Editing an antibody Fv against a bacterial MazG-like protein

The target was a bacterial NTP pyrophosphohydrolase MazG-like domain-containing protein, possibly just one domain of it: MTGNEYQVLAMRTCSITEDPEAKLRHGVFGLASEAGEVSGIFQKVYQGHELDIDHVVKECGDCLWMIAEILDTLDIELEECMEMNISKLKARYPDGFEPEKSLHRKVGDV

The starting Fv was: VH: QVQLQQSGPELVRPGVSVKISCKGSGYSLFLTRTHWVKQSHAESLEWIGVIFPLRGYINYNQKFKDKATMTVDISSSTAYLELARLTSEDSAIYYCARIASSGRGFDYWGQGTLVTVSS VL: DIVMTQTPKFLLVSAGDKVTITCKASQSIDKYMTWYQQKPGQSPKLLIYYSSYRYAGVPDRFTGSGYGTDFTFTISTVQAEDLAVYFCQQNYQKPLTFGGGTKVEIK

The two are predicted to dock like this:
Amino acid sequence: MTGNEYQVLAMRTCSITEDPEAKLRHGVFGLASEAGEVSGIFQKVYQGHELDIDHVVKECGDCLWMIAEILDTLDIELEECMEMNISKLKARYPDGFEPEKSLHRKVGDV
Amino acid sequence: QVQLQQSGPELVRPGVSVKISCKGSGYSLFLTRTHWVKQSHAESLEWIGVIFPLRGYINYNQKFKDKATMTVDISSSTAYLELARLTSEDSAIYYCARIASSGRGFDYWGQGTLVTVSS
Amino acid sequence: DIVMTQTPKFLLVSAGDKVTITCKASQSIDKYMTWYQQKPGQSPKLLIYYSSYRYAGVPDRFTGSGYGTDFTFTISTVQAEDLAVYFCQQNYQKPLTFGGGTKVEIK
Repeated sequence: MTGNEYQVLAMRTCSITEDPEAKLRHGVFGLASEAGEVSGIFQKVYQGHELDIDHVVKECGDCLWMIAEILDTLDIELEECMEMNISKLKARYPDGFEPEKSLHRKVGDV
Repeated sequence: QVQLQQSGPELVRPGVSVKISCKGSGYSLFLTRTHWVKQSHAESLEWIGVIFPLRGYINYNQKFKDKATMTVDISSSTAYLELARLTSEDSAIYYCARIASSGRGFDYWGQGTLVTVSS
Repeated sequence: DIVMTQTPKFLLVSAGDKVTITCKASQSIDKYMTWYQQKPGQSPKLLIYYSSYRYAGVPDRFTGSGYGTDFTFTISTVQAEDLAVYFCQQNYQKPLTFGGGTKVEIK
């Protein structure tokens, strides 16, 4: 499954199909809410509960769904967003993408 | 509730310009890509271009870049297509359309504007 | 530009027949294939997107399939109301391009 295929499938379950302002609000507030659910799982682990990895994965999936909704409303493909982020990371941390040179690379080498 | 309402038919002489309107309701024109499509006859659809106000993005099919100008007026929720230096080959039905959520199809179309260029 | 070669250009069928329309792209468009129906005097209507997904309210007799360059659109049991021109369209890259259309008539 590709990121763009995921986005298409995820948006089939979106009930807000005709009002992009409502859809954008739903995605933005939904992302914050789902991120809070992830935090809550780890709050319970700090309180002595066992870590439920399947629950973490499911809530991270809900975050991805909300990100896909935001991007879909803005007419941005998920893979486009991912590629923009990778390009930013390559510019900031070039040694992370060139392992044979990472020990010799100095800060400030553009 | 989503509707795209286009301006009425145009009968014009060669060499003049025409400006077609497309009023969108039930959605945000600012947050939506608006496309324009030319239909010269029943089996001929050609994509003219797309305008996306949020990103300030305009893309023309190269075939139409010297013919067509797309603009929007956000305050009136109206998109415009201006066709310049009209010839008989520009006689067609012109549609505005918007992109469907995910999967990238045109889910709503205007009713079309017939442009007839006569000598 | 991606050329969409749509066949056949014309079909004369009886009610109840199966209709099959094919669309070939000049290069891969992944699954970014869309199918439209245009009835006489009307604007095009979205039927199928992303190769195989029916748009909301589209009857299940309309189906699509394909990946890459070869795509198929099917009406399993054609009805009199399906008299229309059908178009394929790629939305993989700009400029967006349409097939030449298939006129379906019912005898």

The site combined helical residues (N4, E5, V8, L9, M11, R12, P20, E21, K23, L24 and D72 to L74) with loop residues (C14, I16 to D19 and D75 to E77). It was acidic overall, with hydrophobic spots among the charges. VH initially lay over E18 to E21 and D72 to D75, while VL mainly covered the N-terminal helix.

All structures and binding effects here came from computation, not measurement. Antibody residues are marked VH or VL and numbered sequentially along each chain, and unmarked residues belong to the target. Each mutant was made from the current lead and compared with it, beginning with the starting Fv.

1. VH L31H/R33H was predicted to bind more weakly. In CDR-H1, VH L31 had rested against P20 and E21, and VH R33 had formed a salt bridge with D75. The mutant could not be placed reliably on the target. Histidine is shorter than arginine and mostly neutral, so losing the salt bridge was a plausible cause, though the two edits were not separated. The starting Fv remained the current lead.

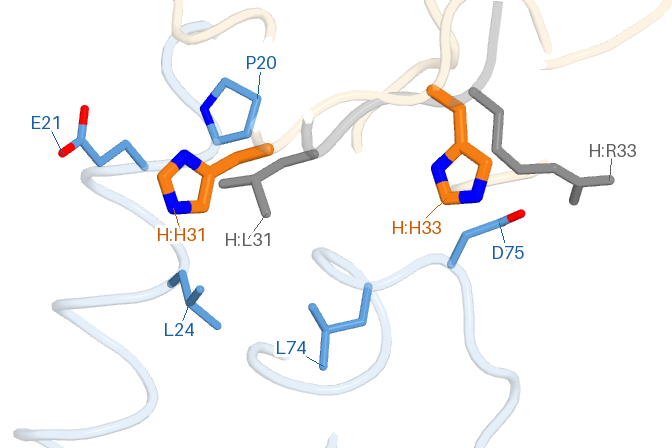
VH L31H/R33H near P20, E21, L24, L74 and D75, with old side chains in gray, new ones in orange and target residues in blue. These views use one predicted model apiece and draw its polar contacts as dashes; the description keeps to bonds found in a majority of the models.

2. With VH L31F, computed binding went up. Phenylalanine kept leucine's contacts with P20 and E21 and also reached L24, suggesting that the larger ring covered this partly hydrophobic patch better. Elsewhere, VH R55 gained contact with L74 and a hydrogen bond to its backbone, VH R98 formed a salt bridge with E18, and VH S28 drew away from E21. This mutant became the current lead.

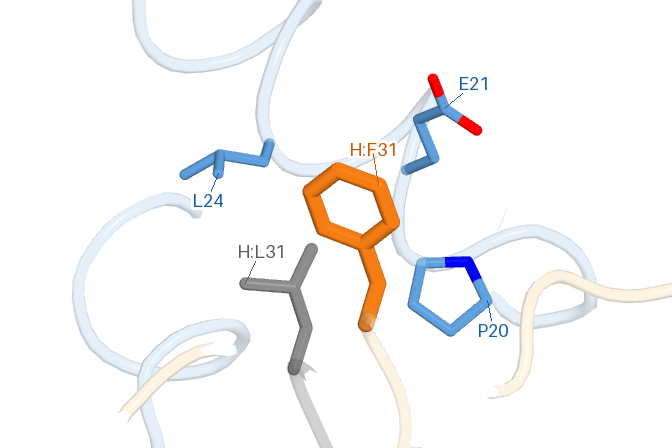
VH L31F beside P20, E21 and L24.

3. For VH Y27N with VL Y50D, predicted affinity fell sharply. VH Y27 in CDR-H1 had only grazed E18 and P20, whereas VL Y50 in CDR-L2 had leaned on E5 and V8. No dependable bound structure emerged. An aspartate there would remove the aromatic cover from V8 and put a negative charge near E5, making it the likelier culprit, but it was never tried alone. Both edits were dropped.

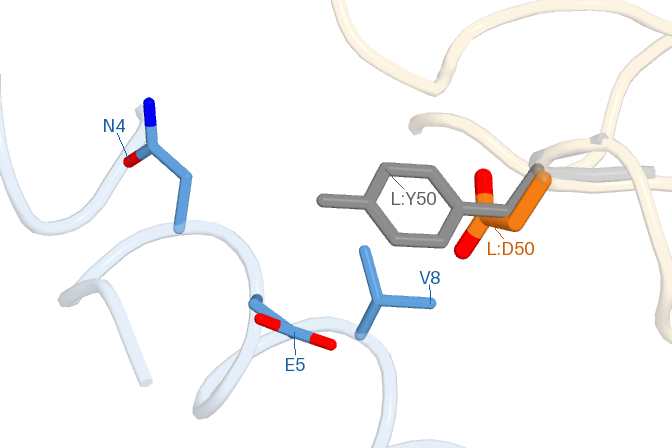
VL Y50D near N4, E5 and V8, with the mutant laid onto the earlier design's pose.

4. VH S101H was computed to be favorable. This CDR-H3 serine had hydrogen-bonded to D72. Histidine instead nestled against M11, C14, T17 and K23, hydrogen-bonding to K23 and the C14 backbone. A ring that can both donate and accept hydrogen bonds apparently suited these mixed polar and nonpolar surroundings. VH R98 and VH Y108 also gained hydrogen bonds to T17, although the salt bridge from VH R98 to E18 was lost. The edit joined VH L31F in the current lead.

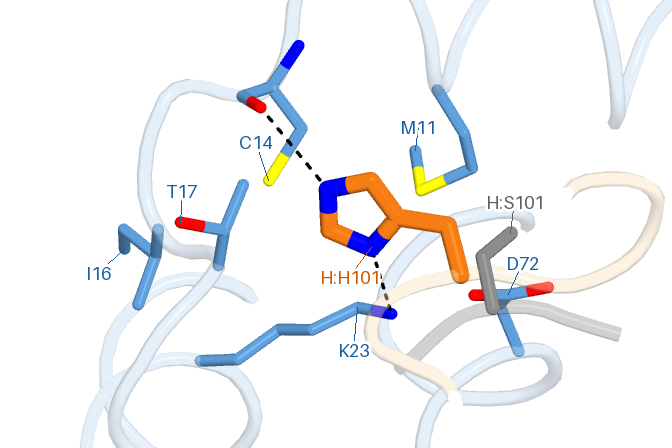
VH S101H among M11, C14, I16, T17, K23 and D72.

5. VH R104N left computed binding about the same. The CDR-H3 arginine had only brushed M11, R12 and T17, and asparagine made no lasting contact. Nearby, VH H101 traded its contact with T17 for a hydrogen bond to the M11 backbone. The arginine seemed to contribute little, but the edit offered no gain and was not kept.

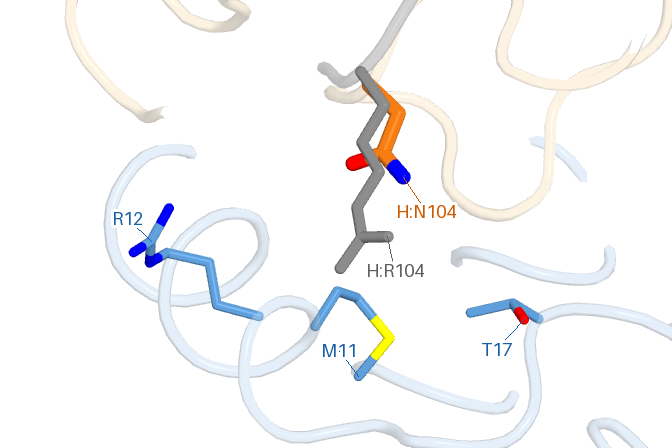
VH R104N near M11, R12 and T17.

6. VL Y49I was predicted to bind much more weakly. Although a framework residue, this tyrosine had hydrogen-bonded to R12, and without it the complex could not be modelled with confidence. Isoleucine has neither a hydroxyl nor a flat ring to offer an arginine, which probably explained the loss. The tyrosine stayed.

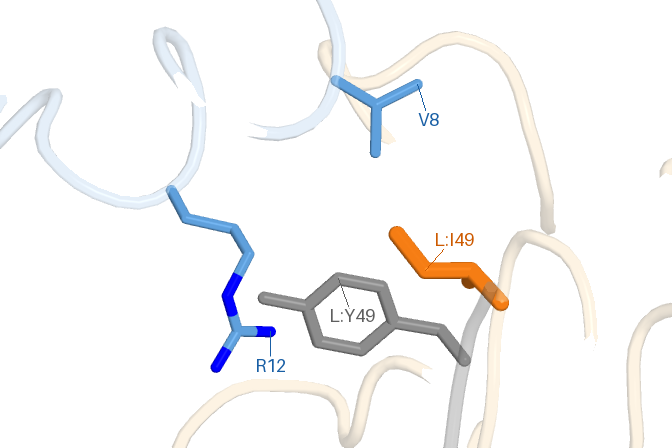
VL Y49I beside V8 and R12.

7. With VH R55F/R104W, computed binding went down steeply. VH R55 in CDR-H2 had hydrogen-bonded to the backbone of L74 and D75, while VH R104 had been marginal to the interface. The mutant's position on the target was uncertain. A phenylalanine side chain cannot make those bonds, and tryptophan may have crowded CDR-H3, so either edit could have hurt. Neither was carried forward.

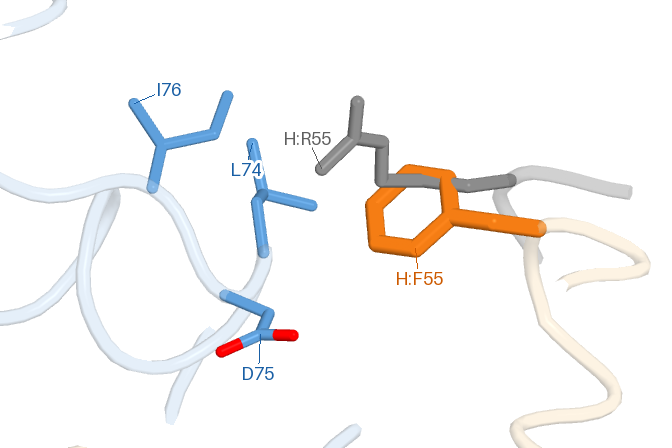
VH R55F beside L74, D75 and I76.

8. VH F31N was computed to be strongly unfavorable. The phenylalanine had covered P20, E21 and L24, and the asparagine mutant gave no trustworthy binding mode. A small polar amide presumably offered too little surface to the proline and leucine. The current lead kept its phenylalanine.

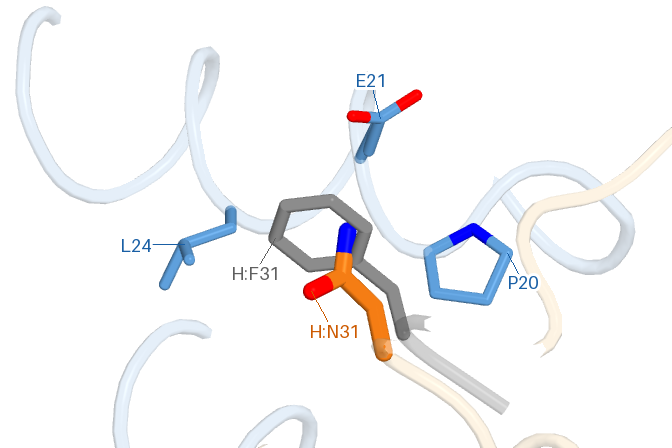
VH F31N facing P20, E21 and L24.

9. For VH Y57N, predicted affinity hardly moved. The CDR-H2 tyrosine had hydrogen-bonded to D75, and the shorter asparagine had no consistent partner on the target. That bond appeared dispensable, perhaps because VH R33 and VH R55 already held D75. The current lead was unchanged.

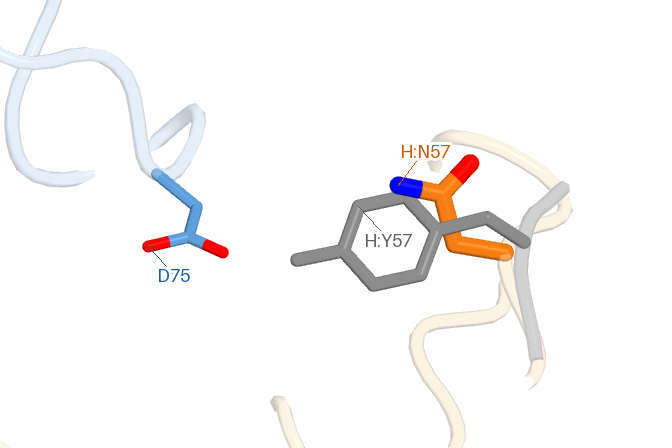
VH Y57N near D75.

10. VH R33Q/H101E was predicted to bind more weakly. Glutamine still touched and hydrogen-bonded to D75, but lacked arginine's salt bridge and its bond to the D72 backbone. Glutamate kept contact with T17 and made a backbone hydrogen bond with K23, but gave up histidine's contacts with M11 and C14. The Fv also settled differently, and VH A100 lost T17 and K23. The poorer fit and a more negative charge against an acidic site may both have mattered. The pair was discarded.

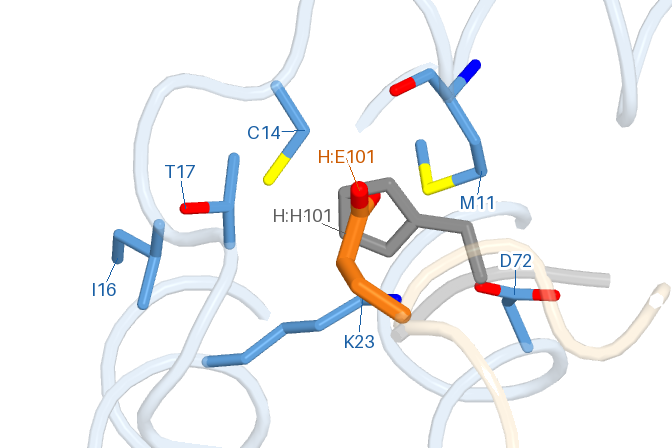
VH H101E among M11, C14, I16, T17, K23 and D72.

11. With VH F31Q/F52H, predicted affinity fell a long way. VH F31 had lain over P20, E21 and L24, and VH F52 in CDR-H2 against L74 and D75. No convincing complex was obtained. Both edits made a hydrophobic contact more polar. The glutamine echoed the asparagine in mutant 8, but the blame could not be divided, and both phenylalanines were retained.

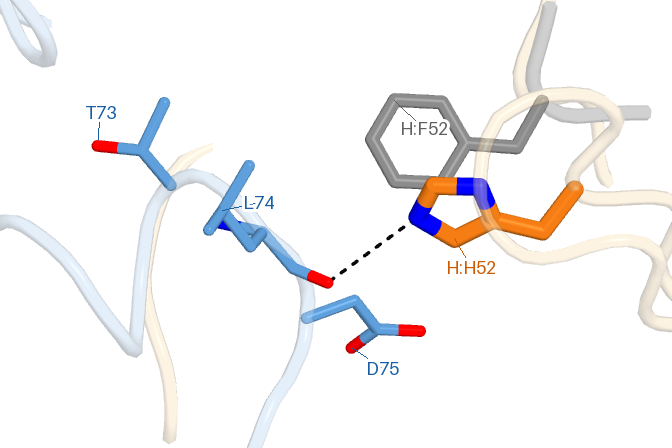
VH F52H beside T73, L74 and D75.

12. VH F31H was computed to be roughly neutral. Histidine held on to P20 and E21 but no longer reached L24. Set beside the asparagine result, this suggested that a flat ring against P20 mattered more than reaching L24 or being strongly hydrophobic. It also pointed to VH R33H as the likelier problem in mutant 1, although the background differed. VH F31 stayed in the current lead.

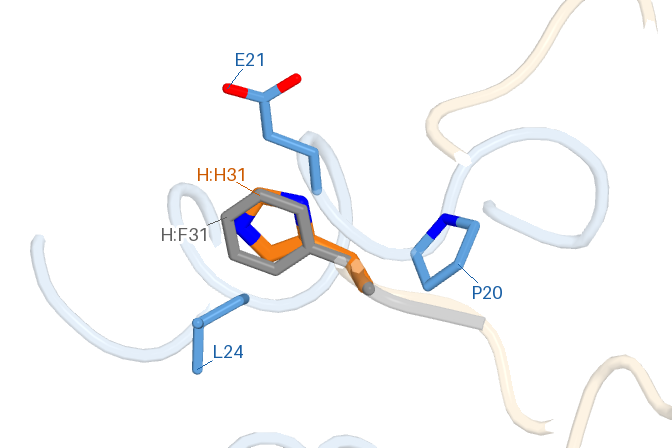
VH F31H beside P20, E21 and L24.

13. For VH R55Y, computed binding went down markedly. Tyrosine preserved the hydrogen bond to the L74 backbone but not the one to the D75 backbone, and VH Y57 lost its bond to D75 as well. Since the latter had seemed expendable in mutant 9, the loss more likely reflected arginine's positive charge and its ability to bridge neighboring backbone carbonyls. That reading also fitted mutant 7. The arginine was kept.

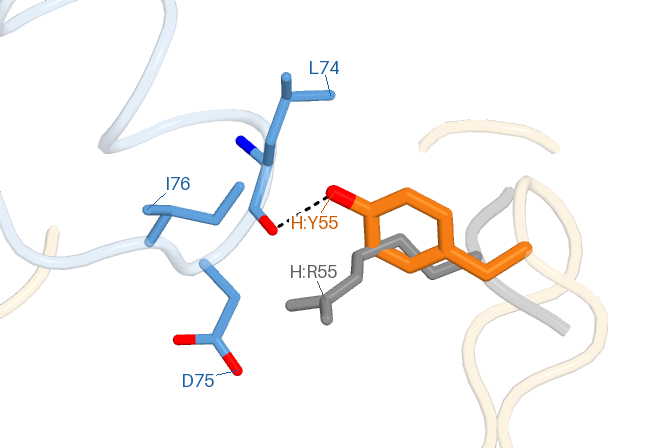
VH R55Y beside L74, D75 and I76.

14. VH Y27H/R33K was predicted to bind more tightly. Where tyrosine had skimmed E18, D19 and P20, histidine sat against D19 and hydrogen-bonded to it. Lysine maintained the contact and salt bridge with D75, though not the bond to the D72 backbone. VH R98 lost its bonds to the T17 and E18 backbone, and VH S102 lost a bond to D72 while keeping its backbone one. Engaging D19 while preserving the charge at D75 could explain the gain, but neither edit was isolated. Both entered the current lead.

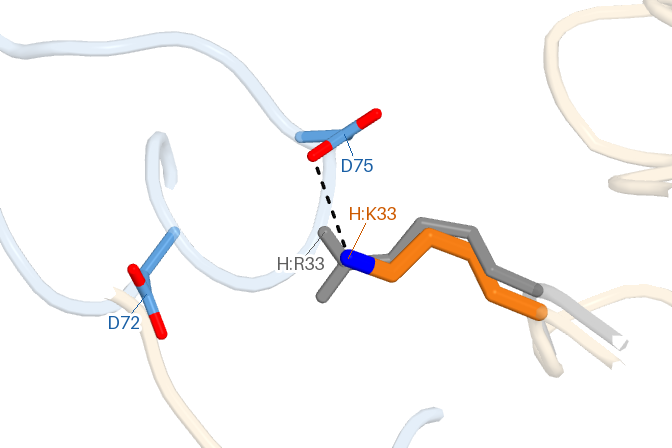
VH R33K beside D72 and D75.

15. VH S102P was computed to be highly unfavorable. The CDR-H3 serine had made a backbone hydrogen bond with D72. Proline touched M11 and D72, but it has no backbone NH to donate and it restricts loop shape. Next door, VH H101 lost its hold on C14 and its hydrogen bond to K23, suggesting a distorted loop. New contacts from VH Y108 to E18 and VL Y53 to V8 evidently did not compensate, and the edit was dropped.

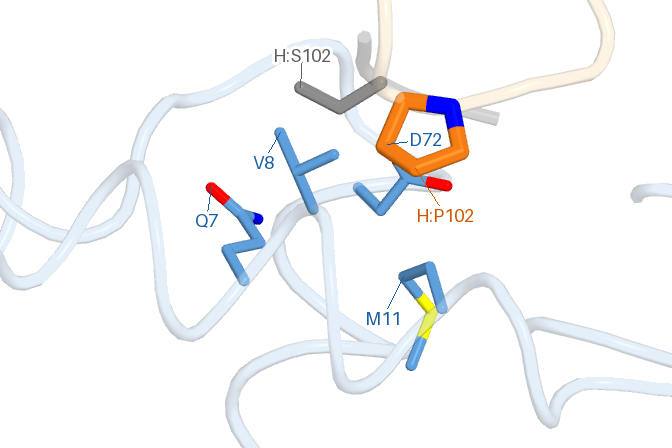
VH S102P near Q7, V8, M11 and D72.

16. With VH S28N, predicted affinity was essentially unchanged. Both side chains at this CDR-H1 position made only glancing contact with E21, as expected at the rim of an interface. VH H27 gained contact with E18 and a bond to its backbone, without evident benefit. The edit was not adopted.

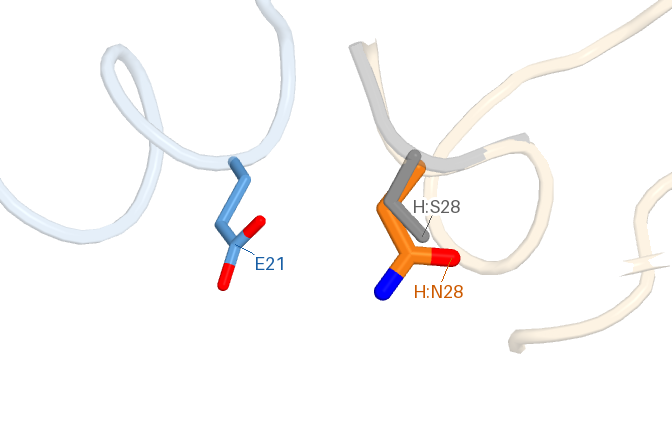
VH S28N near E21.

The best design overall was mutant 14, carrying VH Y27H/L31F/R33K/S101H with VL unchanged. It was predicted to bind far more tightly than the starting Fv, although its modelled interface was only moderately confident.

Its sequence was: VH: QVQLQQSGPELVRPGVSVKISCKGSGHSLFFTKTHWVKQSHAESLEWIGVIFPLRGYINYNQKFKDKATMTVDISSSTAYLELARLTSEDSAIYYCARIAHSGRGFDYWGQGTLVTVSS VL: DIVMTQTPKFLLVSAGDKVTITCKASQSIDKYMTWYQQKPGQSPKLLIYYSSYRYAGVPDRFTGSGYGTDFTFTISTVQAEDLAVYFCQQNYQKPLTFGGGTKVEIK

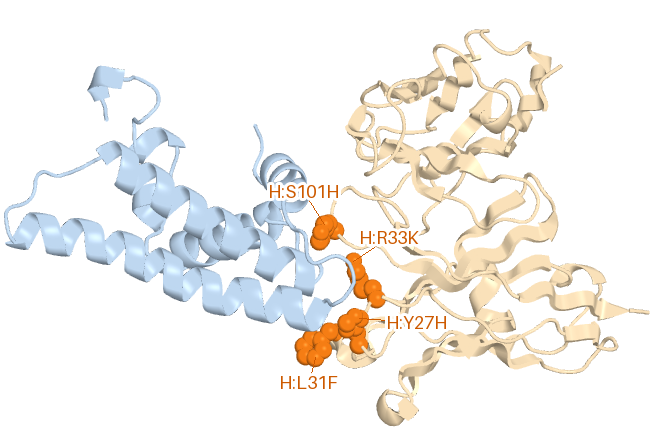
The whole final complex, with the target in pale blue, the Fv in pale orange and side chains that differ from the start as orange spheres.

For this target, the predictions favored a flat ring at VH 31 over P20, and histidine at VH 101 among M11, C14, T17 and K23, with VH S102 beside it bonding to D72 through its backbone. Around L74 and D75 they favored arginine at VH 55 and, from paired edits only, a positive side chain at VH 33 and phenylalanine at VH 52. Histidine at VH 27, facing D19, was favorable in combination with VH K33. On the N-terminal helix, they favored tyrosine at VL 49 for R12 and, less certainly, at VL 50 over V8.

The clearest things to avoid were asparagine at VH 31, tyrosine at VH 55, proline at VH 102 and isoleucine at VL 49. Mutants that added an acid at VH 101 or VL 50 also fared worse, though each carried a second edit. VH 28, 57 and 104 accepted asparagine with little change in predicted binding.